Sequence edits in a nanobody against ribosomal protein bL17

The target is large ribosomal subunit protein bL17 from Rubrobacter xylanophilus.

Target sequence: MRHAKRGRKLGRDAAHRNLMLGTMAGQLITHGRIKTTEAKAKELRGVVDRLINIAKRDDLHARRQAVKVLKDKRVVRHLFEEVAPDLDDRTSGYTRILKLGPRQGDGAEQVYLELVNHRVE

Starting nanobody, numbered sequentially along the chain: QVQLVESGGGMVQPGGSLRLSCAASGFFFSRLWMSWVRRAPGKGPEWVSYIKSFSGETLYADSVKGRFTISRDNAKNTLYLQMNSLKPEDTALYYCARIYYRTREPKYWGQGTQVTVSS

This is the structural model for those sequences.
Amino acid sequence: MRHAKRGRKLGRDAAHRNLMLGTMAGQLITHGRIKTTEAKAKELRGVVDRLINIAKRDDLHARRQAVKVLKDKRVVRHLFEEVAPDLDDRTSGYTRILKLGPRQGDGAEQVYLELVNHRVE
Amino acid sequence: QVQLVESGGGMVQPGGSLRLSCAASGFFFSRLWMSWVRRAPGKGPEWVSYIKSFSGETLYADSVKGRFTISRDNAKNTLYLQMNSLKPEDTALYYCARIYYRTREPKYWGQGTQVTVSS
Repeated sequence: MRHAKRGRKLGRDAAHRNLMLGTMAGQLITHGRIKTTEAKAKELRGVVDRLINIAKRDDLHARRQAVKVLKDKRVVRHLFEEVAPDLDDRTSGYTRILKLGPRQGDGAEQVYLELVNHRVE
Repeated sequence: QVQLVESGGGMVQPGGSLRLSCAASGFFFSRLWMSWVRRAPGKGPEWVSYIKSFSGETLYADSVKGRFTISRDNAKNTLYLQMNSLKPEDTALYYCARIYYRTREPKYWGQGTQVTVSS
């Protein structure tokens, strides 16, 4: 029971983190910018870069790959039909991190993570 | 290498019609928002119309609504502008443009095709 509980905790932590990253990627793709910690932004950058590279191939297999991460077909449509085409003249560097300083409490560095074609309205 | 080549311009009398074409190459035309922009003598660029990639939704400048129709043929990588009820103030160099969905700013322009509306 101790080993099964420990194993479930490790697997559940990874699954929970992957779900969180997928949700955050969806928010970034939808809104162009999110506020988060620097640690999360660096990890999320890798997920988003992969998604945008997948989305440059406009085929059914690529769309299915993106759905596995983003879950929401409406976000996937936006990624494939609007976001990725705007970034077609790049092969990397789709996001930037803008530092905002440490937050109250634990002092974690707060950042904006944004798509490089984001416009502040 | 991106290329946009406009054609179909010419001289017409007021009230006449023209159909402009824009042949696109060097990119996935079907995935891009496309636009017509015009430049009248002595004036800066004026946005005329755009068409979205997948939905096919169209928008028009107020000055051309009801008279101009933008369309696209993704199989032929071609953008069209049907211009009806032409007026002298429609005289301009007409450009096909690829635009960004987020900003709607032109990224690439063709050489343009001249439209002249006069008696």

All structures and binding effects here are computed rather than measured.

Round 1 edits the binder's CDR3 loop, Y to H at position 101 and R to L at position 102. There is reason to expect that the pair makes binding stronger. H101 gives up tyrosine's packing against target H78 and V83 but adds a hydrogen bond to the backbone of target E82. L102 only grazes target H118, where arginine rested. Neither edit can be credited alone, and both enter the parent sequence, the best design so far.

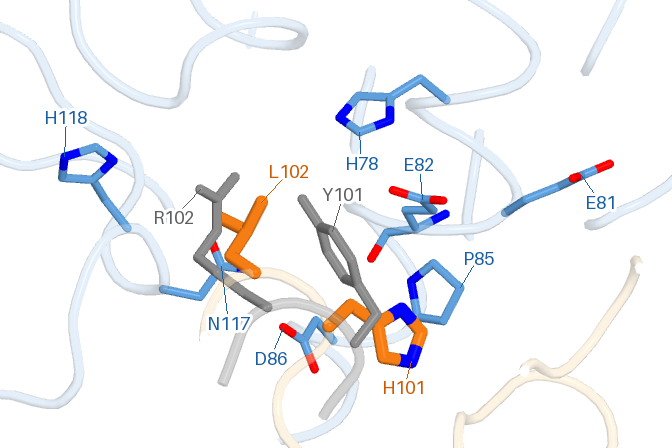
Y to H at position 101 and R to L at position 102, with old side chains gray, new ones orange, and target residues including E82, D86 and H118 blue. Dashes in these pictures mark polar contacts in a single prediction; the text follows the consensus of the predictions, so the two can differ.

Round 2 changes F to Y at position 54, in CDR2. Binding by this variant is predicted to surpass that of the parent sequence. The ring still lies against target E81, and the added hydroxyl donates a hydrogen bond to target D58, which probably explains the gain. Y54 is kept.

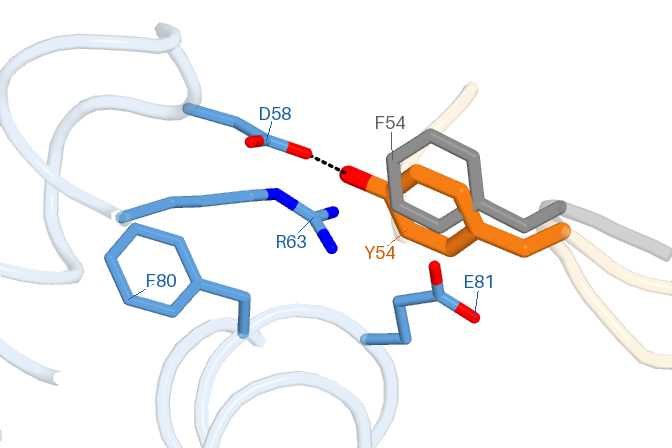
F to Y at position 54, with target D58 and E81.

Round 3 combines L to H at position 32, in CDR1, with two reversions, H to Y at position 101 and L to R at position 102. The computed change in binding is an increase. H32 keeps leucine's contact with target P85 and hydrogen bonds to target D88, which a leucine side chain cannot do. Y101 trades the bond to target E82's backbone for one to target H78, and R102 returns to target H118. All three edits are carried forward, their separate contributions unresolved.

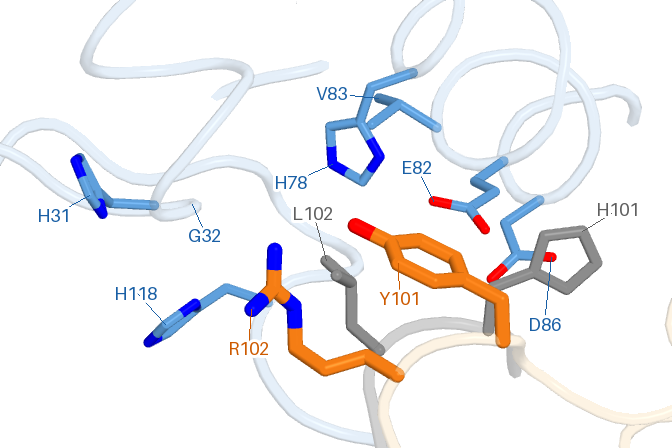
H to Y at position 101 and L to R at position 102, with target H78, E82 and H118.

In round 4 the binder carries R to Y at position 31, in CDR1, and is predicted to bind far less well than the parent sequence. Arginine hydrogen bonds to the target backbone at A55, K56 and F80, a network tyrosine is unlikely to reproduce. The variant cannot be placed reliably on the target and is dropped.

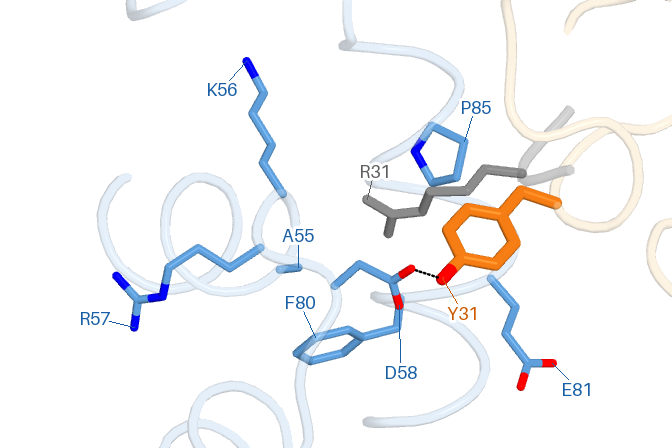
R to Y at position 31, with target A55, K56 and F80.

Round 5 pairs R to S at position 31 with Y to F at position 101. This variant's modelled binding falls far below the parent sequence's. Serine appears too short to make arginine's backbone bonds, and phenylalanine lacks the hydroxyl that bonds to target H78. Either loss could matter, and neither edit is kept.

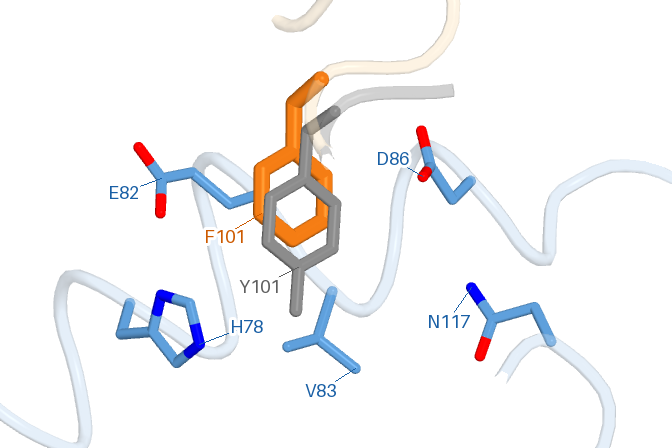
Y to F at position 101, with target H78, E82 and V83.

Round 6 makes three edits: Y to T at position 54, R to G at position 102 and Y to N at position 108, in CDR3. There is reason to expect much weaker binding, so the parent sequence stands. The edits remove side chains that meet target D58, E81 and H118, but without a dependable structure the cause stays uncertain.

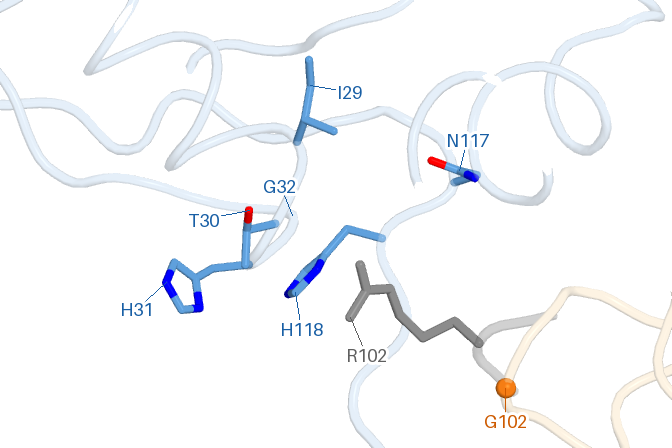
R to G at position 102, with target N117 and H118.

Round 7 changes Y to D at position 54. Predicted binding trails far behind that of the parent sequence. Aspartate holds no lasting contact, plausibly because it is short and repelled by target D58 and E81. A new salt bridge from binder K52 to target E82 does not compensate, and Y54 stays.

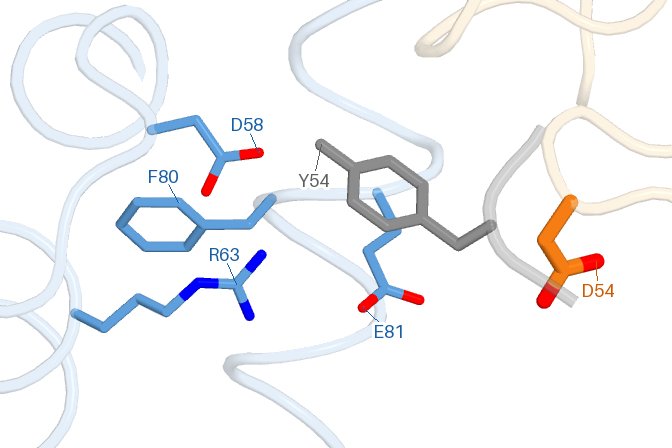
Y to D at position 54, with target D58 and E81.

Round 8 combines I to R at position 99, in CDR3, with Y to F at position 101. The computed change in binding is a large decrease. R99 finds no stable partner, F101 loses the hydrogen bond to target H78, and the binder shifts, giving up contacts with target H118 and V120. Both edits are discarded.

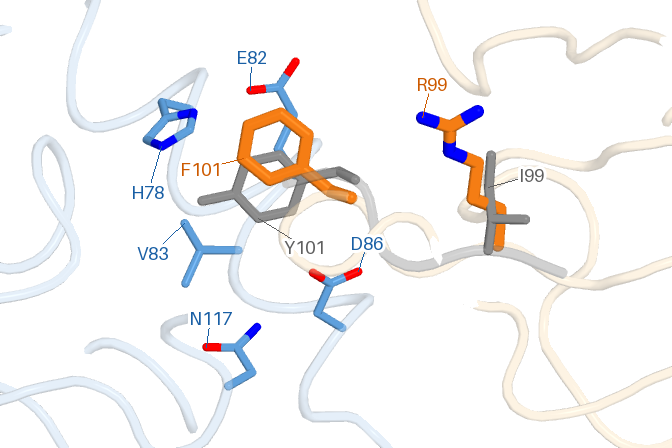
I to R at position 99 and Y to F at position 101, with target H78, E82 and D86.

In round 9 the binder carries Y to L at position 100, in CDR3, and underperforms the parent sequence in predicted binding. Tyrosine spans target D86 and V120, whereas the smaller leucine reaches only D86. Binder R98 also moves its salt bridge from target D88 to D89. The ring's reach seems useful, and Y100 is retained.

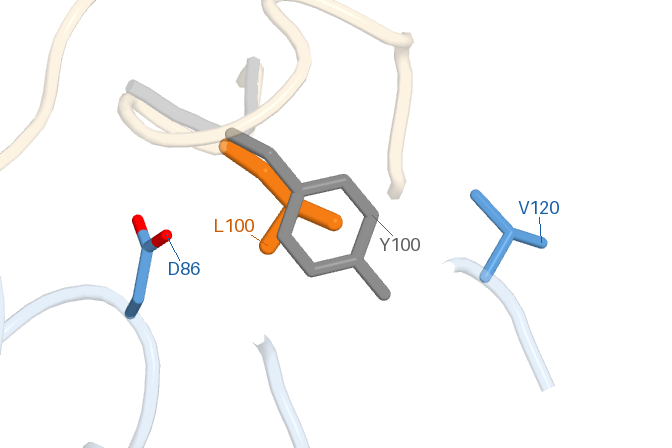
Y to L at position 100, with target D86 and V120.

Round 10 introduces R to N at position 98, R to F at position 102 and Y to M at position 108, all in CDR3. The variant's expected binding is far poorer than the parent sequence's. F102 nestles against target G32, V83, L115 and N117, but the salt bridges from binder R98 to target D88 and from binder K107 to target D89 disappear. The added packing may not repay the lost charge pairing, and the set is dropped.

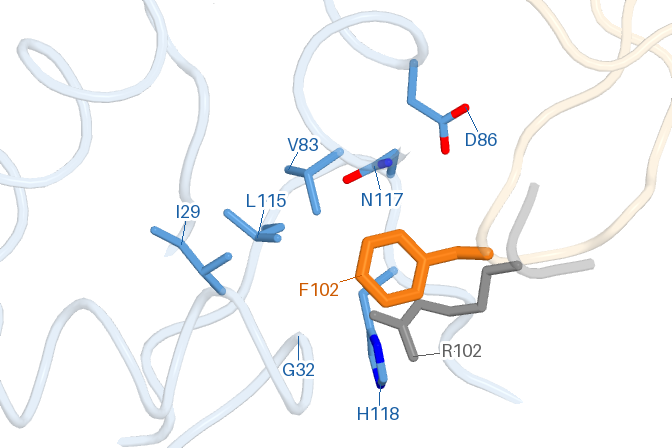
R to F at position 102, with target G32, V83, L115 and N117.

Round 11 tries Y to T at position 54, Y to L at position 100 and Y to W at position 108. There is reason to expect that these weaken binding greatly, and none is kept. No trustworthy placement emerges, although L100 has already fared poorly alone and threonine probably cannot span target D58 and E81.

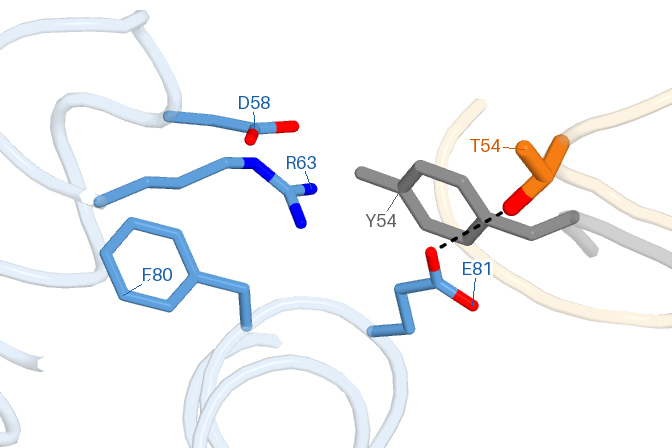
Y to T at position 54, with target D58 and E81.

Round 12 joins S to M at position 53, Y to R at position 54 and Y to F at position 101. Binding is predicted to lag far behind that of the parent sequence, which is retained. The replaced residues hydrogen bond to the target's E81 backbone, D58 and H78, respectively. The variant's structure is too uncertain to show which bonds survive.

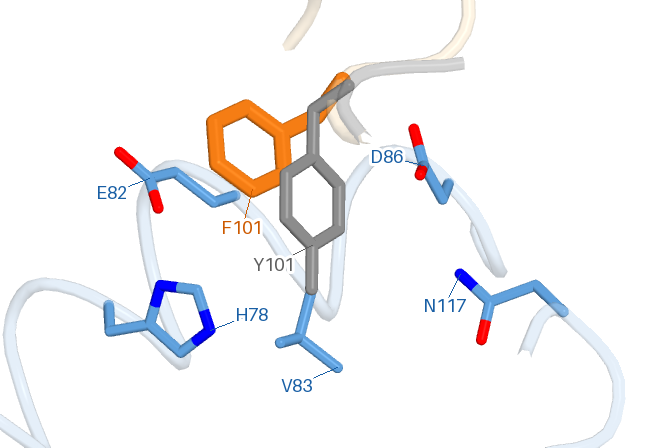
Y to F at position 101, with target H78, E82 and D86.

Round 13 changes R to K at position 31. The modelled effect on binding is a large decrease. Lysine keeps the positive charge and lies against target D58 and P85, yet loses the backbone bonds to target A55, K56 and F80. This suggests that the site needs arginine's branched array of hydrogen bond donors, beyond charge alone. R31 stays.

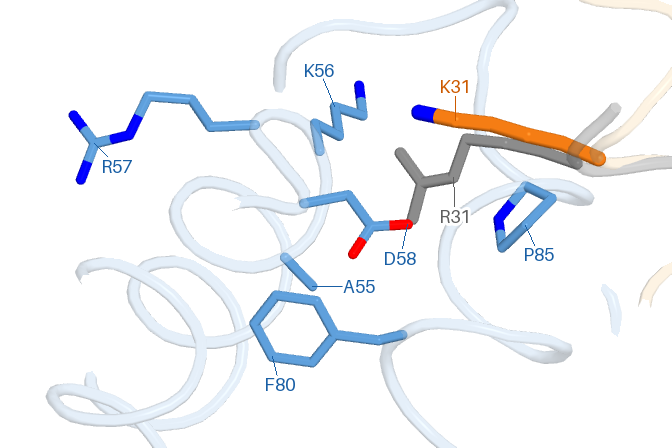
R to K at position 31, with target A55, K56, D58 and F80.

In round 14 the binder carries Y to H at position 101 and roughly matches the parent sequence in predicted binding. Histidine exchanges the hydrogen bond to target H78 for one to the backbone of target E81, while its own backbone still bonds to target D86. The trade appears about even, and Y101 remains.

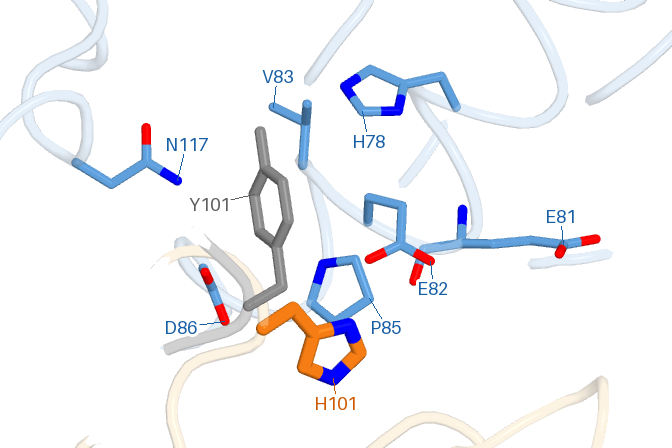
Y to H at position 101, with target H78, E81 and D86.

Round 15 pairs R to Q at position 31 with W to K at position 33, both in CDR1. The variant's computed binding falls far short of the parent sequence's, and it is set aside with no reliable placement. W33 only brushes target E82, so losing arginine's backbone bonds is a likely cause, though tryptophan may also support the binder's own structure.

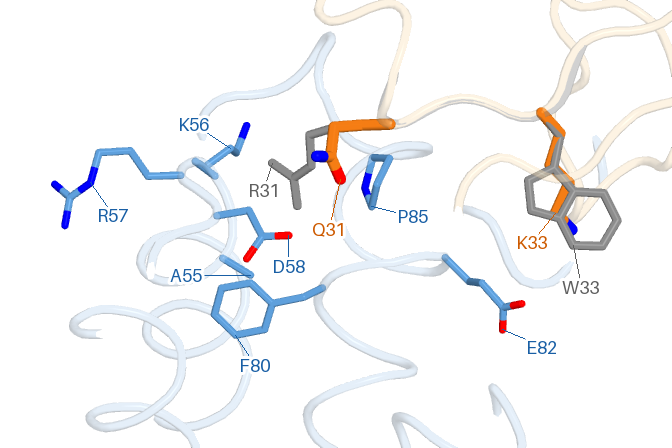
R to Q at position 31 and W to K at position 33, overlaid on the earlier design's pose, with target A55, K56, F80 and E82.

Round 16 changes I to K at position 99. There is reason to expect far weaker binding. Both side chains merely skim target D86, so direct contacts do not explain the result. As in round 8, binder Y100, R102 and K107 lose contacts with target V120, H118 and D86, respectively. Isoleucine may hold CDR3 in shape, and it is retained.

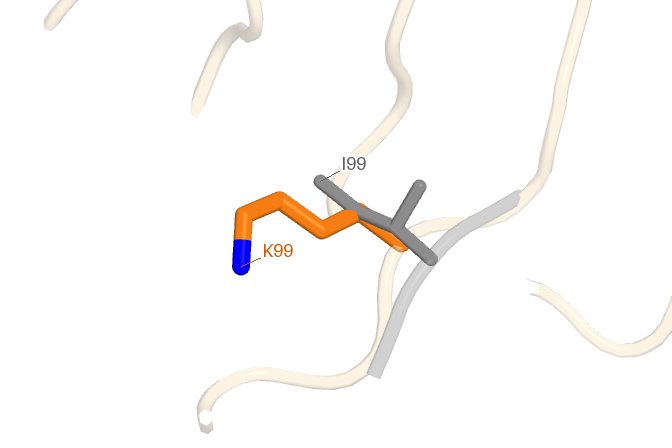
I to K at position 99, with no target residue near enough to draw.

Round 17 combines S to G at position 55, Y to R at position 100 and Y to R at position 101. Predicted binding trails the parent sequence's by a wide margin, and the edits are dropped. S55, in CDR2, has no persistent target contact, while the tyrosines cover target H78, E82, V83, D86 and V120. Losing those rings may be responsible, but no dependable structure confirms it.

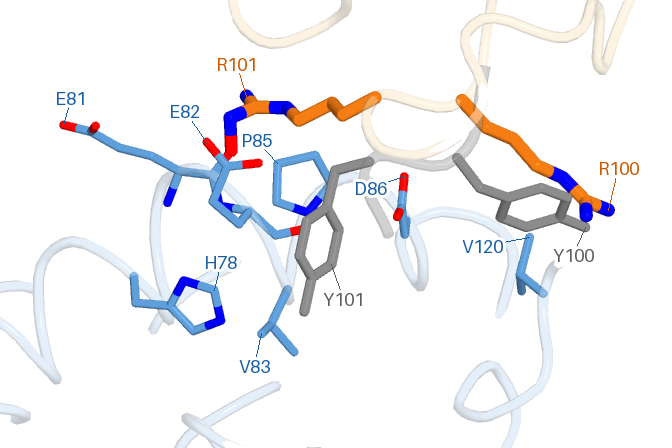
Y to R at positions 100 and 101, with target H78, E82, D86 and V120.

Round 18 makes the edits Y to E at position 54, T to S at position 103 and E to I at position 105. The computed change in binding is a large decrease. E54 brings negative charge close to target D58 and E81, probably causing repulsion, while S103 and I105 in CDR3 keep only faint contact with target V120. None is adopted.

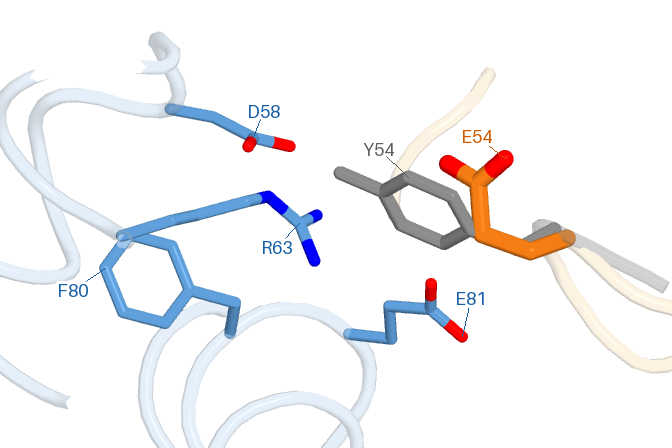
Y to E at position 54, with target D58 and E81.

The best design overall comes from round 3 and differs from the start by L to H at position 32 and F to Y at position 54. It is predicted to bind far better than the start, with moderate confidence in the modelled interface.

Final sequence: QVQLVESGGGMVQPGGSLRLSCAASGFFFSRHWMSWVRRAPGKGPEWVSYIKSYSGETLYADSVKGRFTISRDNAKNTLYLQMNSLKPEDTALYYCARIYYRTREPKYWGQGTQVTVSS

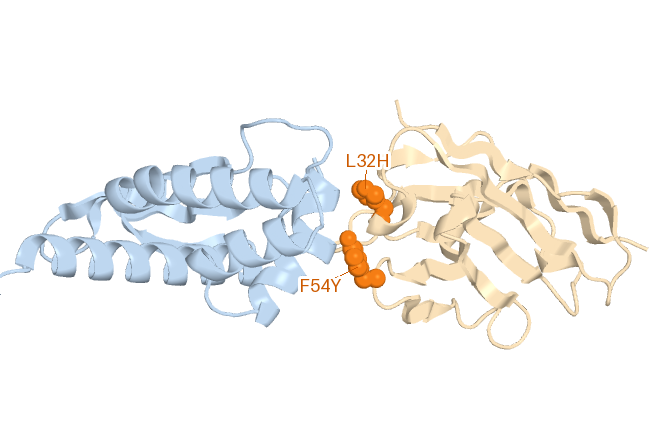
The final complex, with the target pale blue, the binder pale orange and the changed side chains, H32 and Y54, as orange spheres.

Against this acidic patch of bL17, the predictions favor well-placed hydrogen bond donors. Binder R31 anchors to the target backbone, and even lysine is a poor substitute. Polar rings suit binder positions 32 and 54, where they combine packing with bonds to target D88 and D58, although only the benefit of Y54 is isolated. In CDR3, the favored side chains are isoleucine at 99, tyrosine at 100 and either tyrosine or histidine at 101, alongside R98 and K107 paired with target D88 and D89, and R102 against target H118. The predictions argue against replacing R31, placing an acid at position 54 or putting a positive charge at position 99.